Edits to a nanobody directed at a Streptomyces DUF4232 domain-containing protein

The target was a DUF4232 domain-containing protein from Streptomyces, possibly a single domain of it.

Target sequence: MSRPLNHLLLTLTNTGDRTCYAYYAPGLRFDDAQAAFPVLDDSKPQAVVTLDPGQSAYAGIGLTGEPGAGPSPREATRLQVHFSARNGEGSTGTPVSLTLPSDTYWDDNGFVTYWQTEMADALTY

Starting nanobody, numbered sequentially like the target: QVQLVESGGGLVQAGGSLRLSCAASGRISSDDYMGWFRQAPGKEREFVAVVSLSRGTTDYAHSVKGRFTISRDNAKNTVYLQMNSLKPEDTAVYYCAVMASGGGVRLTLYWGQGTQVTVSS

Modelled complex:
């Protein structure tokens, strides 16, 4: 009866001393999955997310989609986060690896949003 | 699975203080962060404060810096939010959260049920 994890919030913070940008959407890969997690195109913001020092960008994650819409969910223990290049092709920098709790499941009908300036916009989906 | 239980909320007059506690049951990695969010009536949930369980480094929303202090007790899997100089604008349900972190990125994994803080003028 406990509710499994399904909606997560990803926060990226500019800890540097120069303005930077969060382009497009984070690229997410669970464990050794070959394909990147699906990006929710409807979440595209009207302008690129700009991060002055100390500011954060937010992305929402739905781990699983509608019941019965595809293959059964798979367990994952790690999540890699890849950052998009300015031109939208490929990733930049070293991916970040995050440890997931036991009993974390995902499927191909889940989603990740584009980066958002406001946490509320990331949590809308 | 992890359960988060907040306590210490209540009614207090403006200028007063409260100390919130959040006890976690279940396994939490020492590499995780714990923190607080709040949601005022009719408003969306907002970040308040966070502490690294391994390093003890903290971060705060601008609106609470200098007034709120987050601390941890790793032996008890508990974090505290000391709230001083409370204002009516601090009235909200306060939620504890557990987050994974790495490389400038945080992933919020678990939320508590919330504890009500009401600051009367």
């Amino acid at each position: 009866m406990s509710r499994p994890l399904n909606h997560l919030l990803l926060t990226l913070t500019n800890t540097g001393d120069r303005t930077c940008y969060a382009y497009y959407a984070p690229g997410l890969r669970f464990d050794d999955a070959q394909a990147a997690f699906p990006v929710l195109d409807d979440s595209k913001p009207q302008a690129v997310v700009t991060l002055d020092p100390g500011q954060s960008a937010y992305a929402g994650i739905g781990l699983t989609g509608e019941p019965g819409a595809g293959p059964s969910p798979r367990e994952a223990t790690r999540l890699q986060v890849h950052f998009s290049a300015r031109n939208g092709e490929g990733s930049t920098g070293t991916p970040v690896s995050l440890t997931l709790p036991s009993d974390t499941y995902w499927d191909d009908n889940g989603f990740v949003t584009y980066w958002q300036t406001e946490m509320a916009d990331a949590l809308t989906y | 699975q992890v359960q988060l239980v907040e306590s210490g909320g209540g009614l207090v007059q403006a200028g007063g203080s409260l100390r919130l506690s959040c006890a976690a049951s279940g396994r939490i990695s020492s590499d995780d962060y714990m923190g607080w969010f709040r949601q005022a009536p009719g408003k969306e949930r907002e970040f308040v404060a966070v502490v690294s369980l391994s390093r003890g480094t903290t971060d705060y929303a601008h609106s609470v810096k200098g007034r709120f202090t987050i601390s941890r007790d790793n032996a008890k899997n508990t974090v505290y939010l000391q709230m001083n100089s409370l204002k009516p604008e601090d009235t909200a349900v306060y939620y504890c959260a557990v987050m994974a972190s790495g490389g400038g990125v945080r992933l919020t994994l678990y939320w508590g049920q919330g504890t009500q803080v009401t600051v009367s003028s």

All structures and binding effects described here were inferred by computation, and none was observed experimentally.

The first trial made the edit L107Y in CDR3, which was predicted to weaken binding relative to the starting design, the initial baseline. Leucine had packed against the target's L8, L10 and L98, whereas the tyrosine variant could not be placed reliably. A larger ring with a polar hydroxyl probably fitted poorly among these aliphatic side chains.

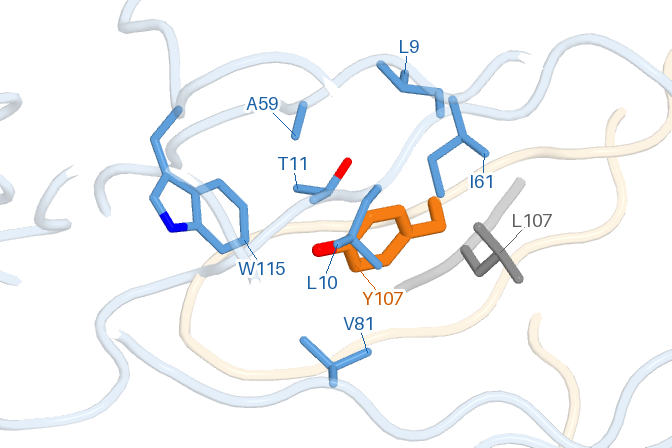
L107Y laid onto the earlier pose near target L9, L10 and I61, with the old side chain gray, the new one orange and target residues blue. These views use one predicted model apiece and draw its polar contacts as dashes; only those that persist from model to model count as bonds in the text.

With R27Y+T108M+L109F, predicted affinity decreased sharply. R27 in CDR1 had made no stable contact, while in CDR3 T108 had formed a backbone hydrogen bond with the target's L9, and L109 had rested on target P101. The variant's binding mode was uncertain, and the loss could not be assigned to any one edit.

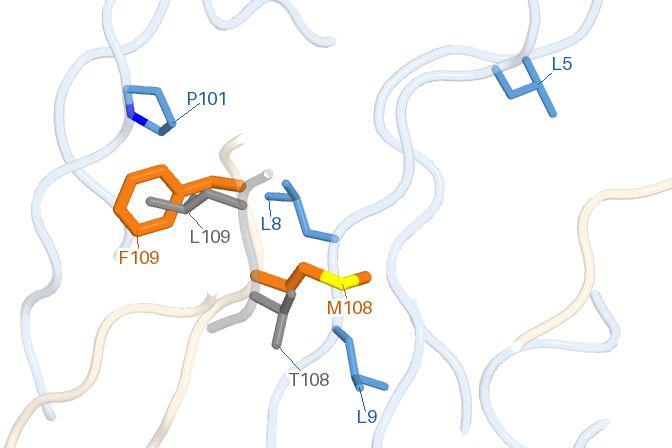
T108M and L109F beside target L5, L8, L9 and P101.

R106N, also in CDR3, was predicted to weaken binding greatly. Arginine had lain against the target's T11 and paired with it backbone to backbone. Asparagine left no dependable pose, perhaps because it is shorter and less inclined to the extended conformation that such pairing requires.

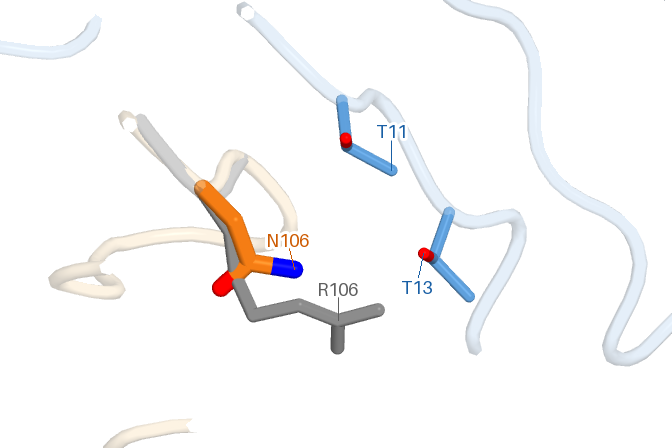
R106N near target T11 and T13.

The next trial, G104P, increased predicted affinity. Proline kept the backbone hydrogen bond that glycine had made with the target's T13 and added packing against target L12. Its ring may also have stiffened this glycine-rich part of CDR3. The variant became the baseline.

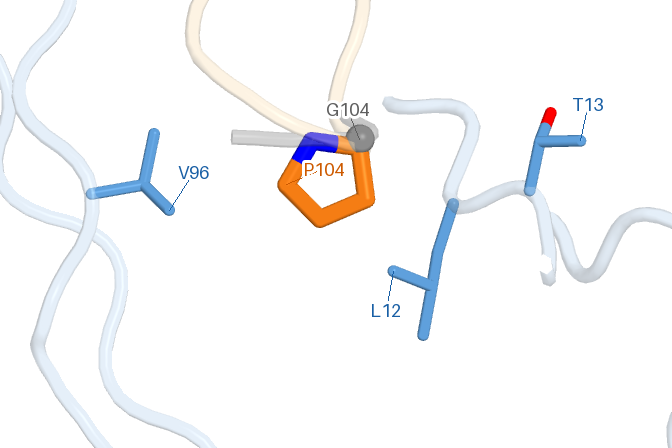
G104P with target L12, T13 and V96.

R106S brought a large decrease in predicted affinity, and again no reliable pose emerged. In the baseline, arginine's only steady contact was its backbone bond to target T11, which serine could in principle also make. The contacts therefore did not explain the loss, although both replacements suggested that a short polar side chain was inadequate here.

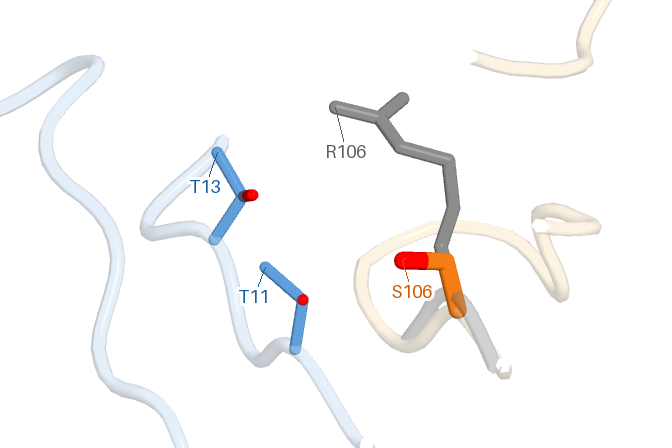
R106S near target T11 and T13.

G102S was predicted to strengthen binding. Glycine had only grazed the target's V96, S97 and L98, but serine hydrogen-bonded to the backbone of S97 and packed against L98. A small polar side chain seemed to suit this strand edge, and the edit was carried forward.

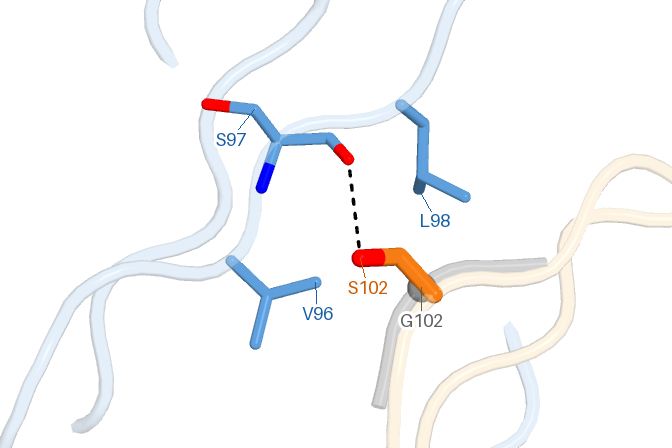
G102S alongside target V96, S97 and L98.

In CDR1, D31N left predicted affinity essentially unchanged. Neither aspartate nor asparagine engaged the target consistently, so the charge apparently mattered little. The baseline kept D31.

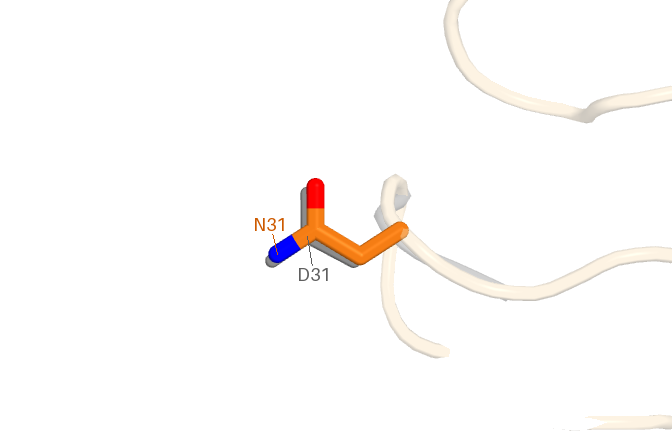
D31N, with no target residue close enough to be drawn.

Binding was predicted to weaken greatly with S101M. Serine had only brushed the target's L98, while methionine packed against target L98 and T99, but with the nanobody in a different pose. The longer side chain may not have fitted the original arrangement, so its added contacts were no evidence of a better interface.

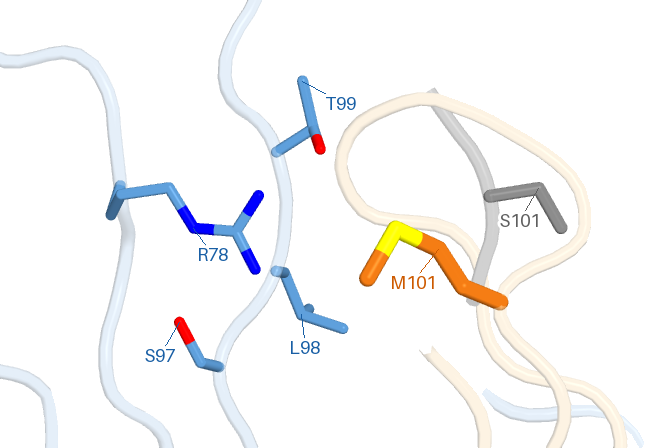
S101M near target R78, S97, L98 and T99.

L107D caused a steep decrease in predicted affinity. The leucine's packing against target L8, L10 and L98 gave way to a complex that could not be modelled with confidence. Burying a carboxylate among nonpolar side chains is costly, and together with L107Y this pointed to a site selective for both shape and hydrophobicity.

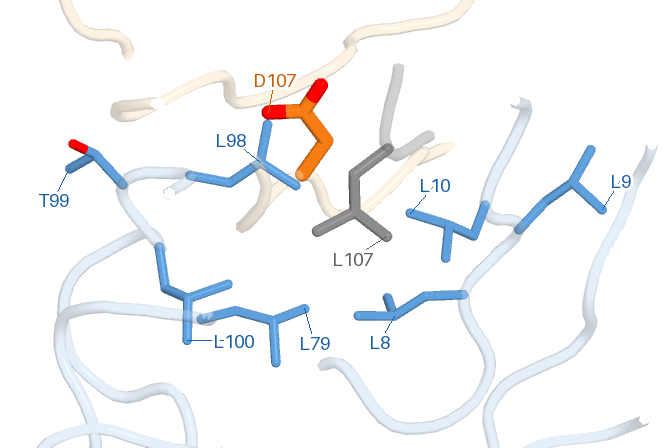
L107D laid onto the earlier pose among target L8, L10, L79 and L98.

The combination D32Y+M99L+P104N was predicted to strengthen binding and became the baseline. Where D32 had made no lasting contact, tyrosine reached from CDR1 to pack on the target's T99 and hydrogen-bond to its backbone. N104 gave up proline's packing on target L12, but kept the backbone pairing with T13 and added a hydrogen bond to that residue's backbone. Binder position 99 had no steady contact before or after, and S102 lost its bond to target S97. The new contacts plausibly outweighed the losses, though this trial could not separate the edits.

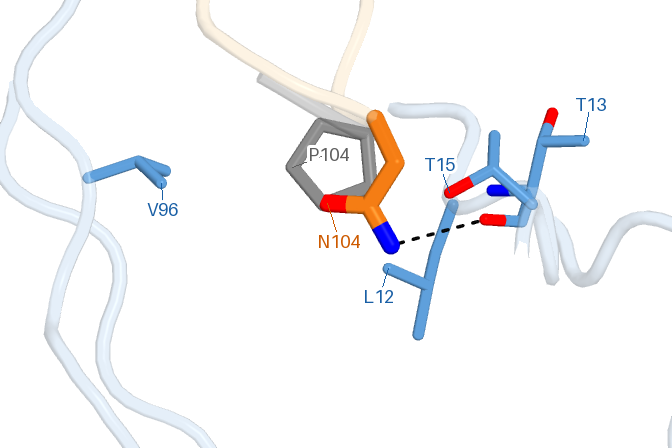
P104N with target L12, T13, T15 and V96.

Predicted affinity decreased with L109I. Leucine had touched the target's P101, and isoleucine reached target L5 and L8 as well, but the binder's L107 lost its packing on target L98. Branching close to the backbone may have shifted the loop, trading a central contact for peripheral ones.

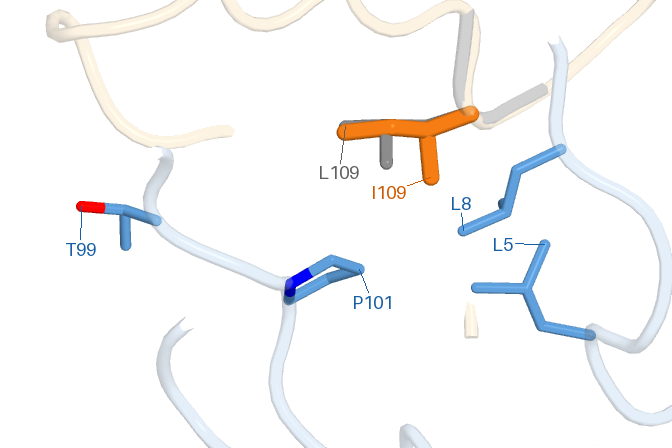
L109I beside target L5, L8, T99 and P101.

Y110I, at the end of CDR3, was likewise predicted to weaken binding. Tyrosine had lain against the target's L5 and P101, while isoleucine held no steady contact. The binder's L109 gained packing on target L8, but S102 lost its contact with target L98. The reach and flat face of the aromatic ring, a good partner for proline, appeared to matter.

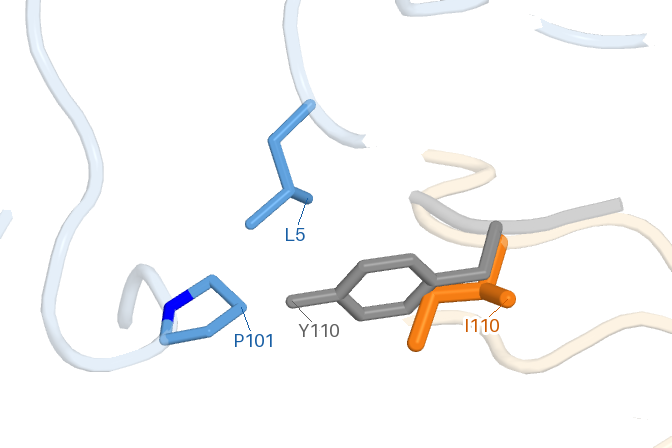
Y110I near target L5 and P101.

Y32V lowered predicted affinity. Valine, short and lacking a hydroxyl, kept neither the packing nor the hydrogen bond that tyrosine had made with target T99, and the binder's S102 also came away from target L98. This single edit supported a contribution from Y32 in the baseline.

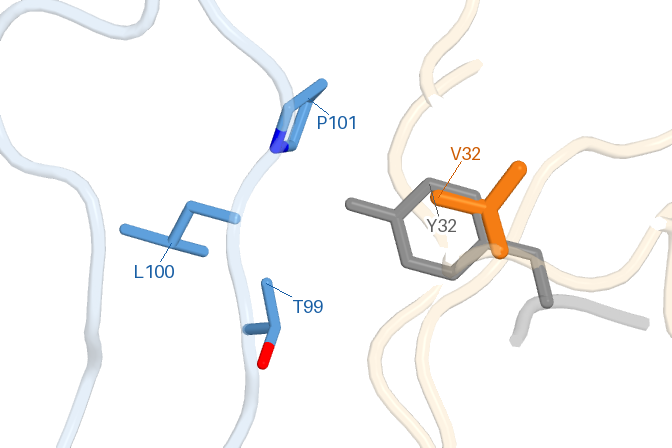
Y32V near target T99, L100 and P101.

A100I+S102G+N104S was predicted to weaken binding. I100 packed on the target's L98, which alanine had only skimmed, whereas G102 loosened its hold on that residue. S104 retained the backbone pairing with target T13 but not asparagine's additional bond. Elsewhere in the binder, V105 gained contacts with target L12 and L98, but Y32 lost its hydrogen bond to target T99, and Y110 left target P101. The added hydrophobic packing apparently did not make up for these losses.

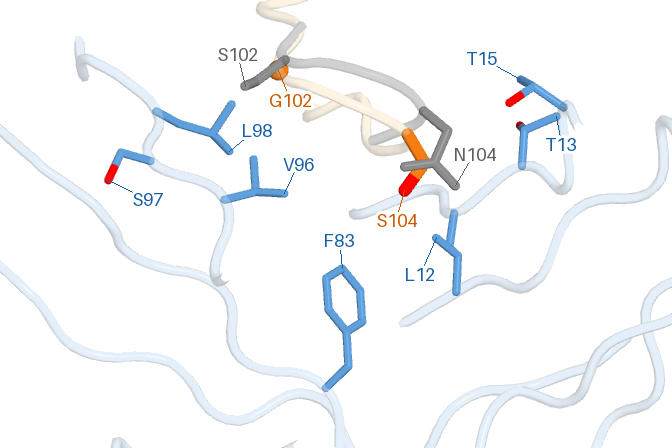
N104S and S102G with target L12, T13, F83, V96 and L98.

For S101G+S102D+T108E, the decrease in predicted affinity was large. G101 grazed the target's L98 as serine had, but D102 lost its packing there, perhaps because a charge was unwelcome beside leucine. E108 kept the backbone bond to target L9 and added a hydrogen bond to T11, while the binder's R106 gained contacts with target T11 and T13. However, the binder's F37, V105 and Y110 parted from target M119, L10 and L5, respectively. The loss of nonpolar packing was a likely cause, though no edit could be singled out.

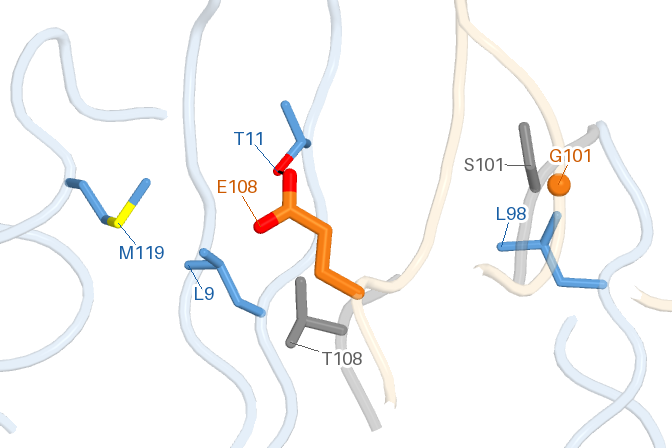
T108E and S101G with target L9, T11, L98 and M119.

V105W was predicted to weaken binding severely. Valine had nestled against the target's L10, F83 and V96, and with tryptophan no trustworthy pose was found. The indole was probably too large for this hydrophobic site, nonpolar though it is.

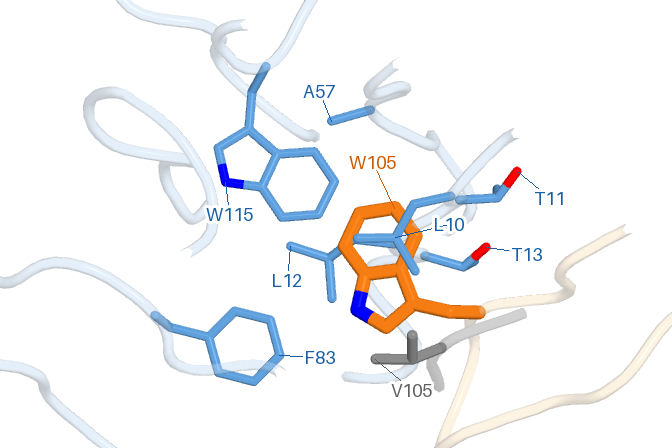
V105W laid onto the earlier pose near target L10, L12 and F83.

L109H also produced a large decrease in predicted affinity. Histidine kept leucine's contact with target P101, added packing on target L8 and L100, and hydrogen-bonded to the backbone of target T99. The binder's Y32 moved its own bond from T99 to target L100, against which it now packed, and binder A100 settled on target L98, while framework F37 lost target M119. As with isoleucine, more contacts at position 109 accompanied a rearrangement that seemed to cost more than they supplied.

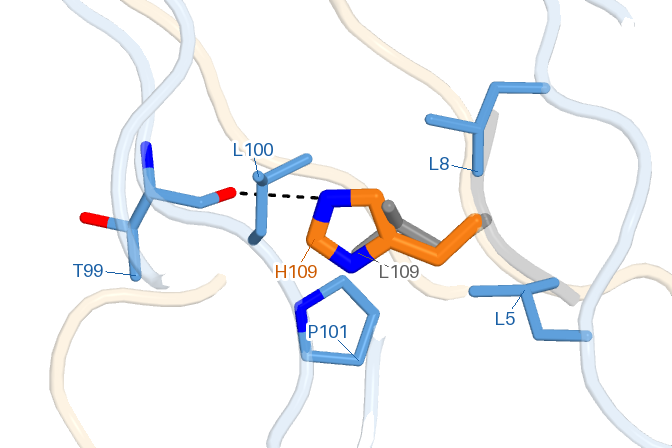
L109H among target L5, L8, T99, L100 and P101.

The best design overall was therefore the baseline established by D32Y+M99L+P104N, which differed from the start by D32Y+M99L+G102S+G104N. It was predicted to bind far more strongly than the starting nanobody, and its interface was modelled with confidence.

Final sequence: QVQLVESGGGLVQAGGSLRLSCAASGRISSDYYMGWFRQAPGKEREFVAVVSLSRGTTDYAHSVKGRFTISRDNAKNTVYLQMNSLKPEDTAVYYCAVLASSGNVRLTLYWGQGTQVTVSS

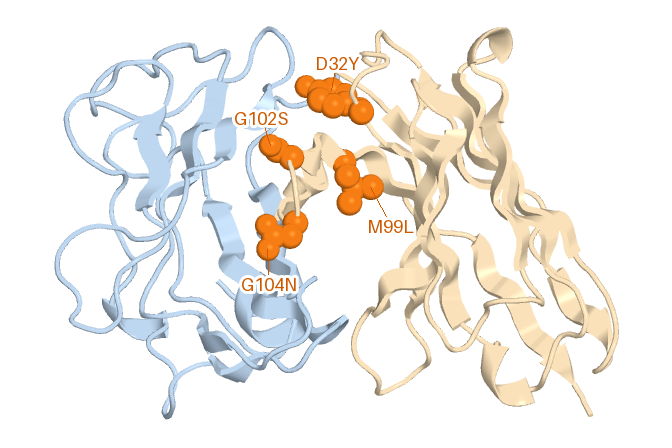
The final complex, with the target pale blue, the binder pale orange and side chains that differ from the start as orange spheres.

Against this target, the predictions favored a CDR3 running along the target's strand, with binder positions 104, 106 and 108 pairing through their backbones with T13, T11 and L9. Between them, the preferred side chains were aliphatic: a compact valine at 105 against target L10, F83 and V96, and leucine at 107 against target L8, L10, L79 and L98. Arginine was favored at 106, a small uncharged serine at 102, and proline or, in combination with other edits, asparagine at 104. Leucine at 109 and tyrosine at 110 covered target P101, while tyrosine at 32 reached target T99. Framework F37 and R45 packed on target M119, and E44 on target E118 and A120, although the like charges of E44 and E118 remained an untested concern.

The predictions disfavored bulky aromatics at 105 and 107, charge at 107, short polar residues at 106, a long side chain at 101, isoleucine or histidine at 109, and branched aliphatic replacements for the tyrosines at 32 and 110. Added contacts tended not to help when they disturbed the existing hydrophobic packing.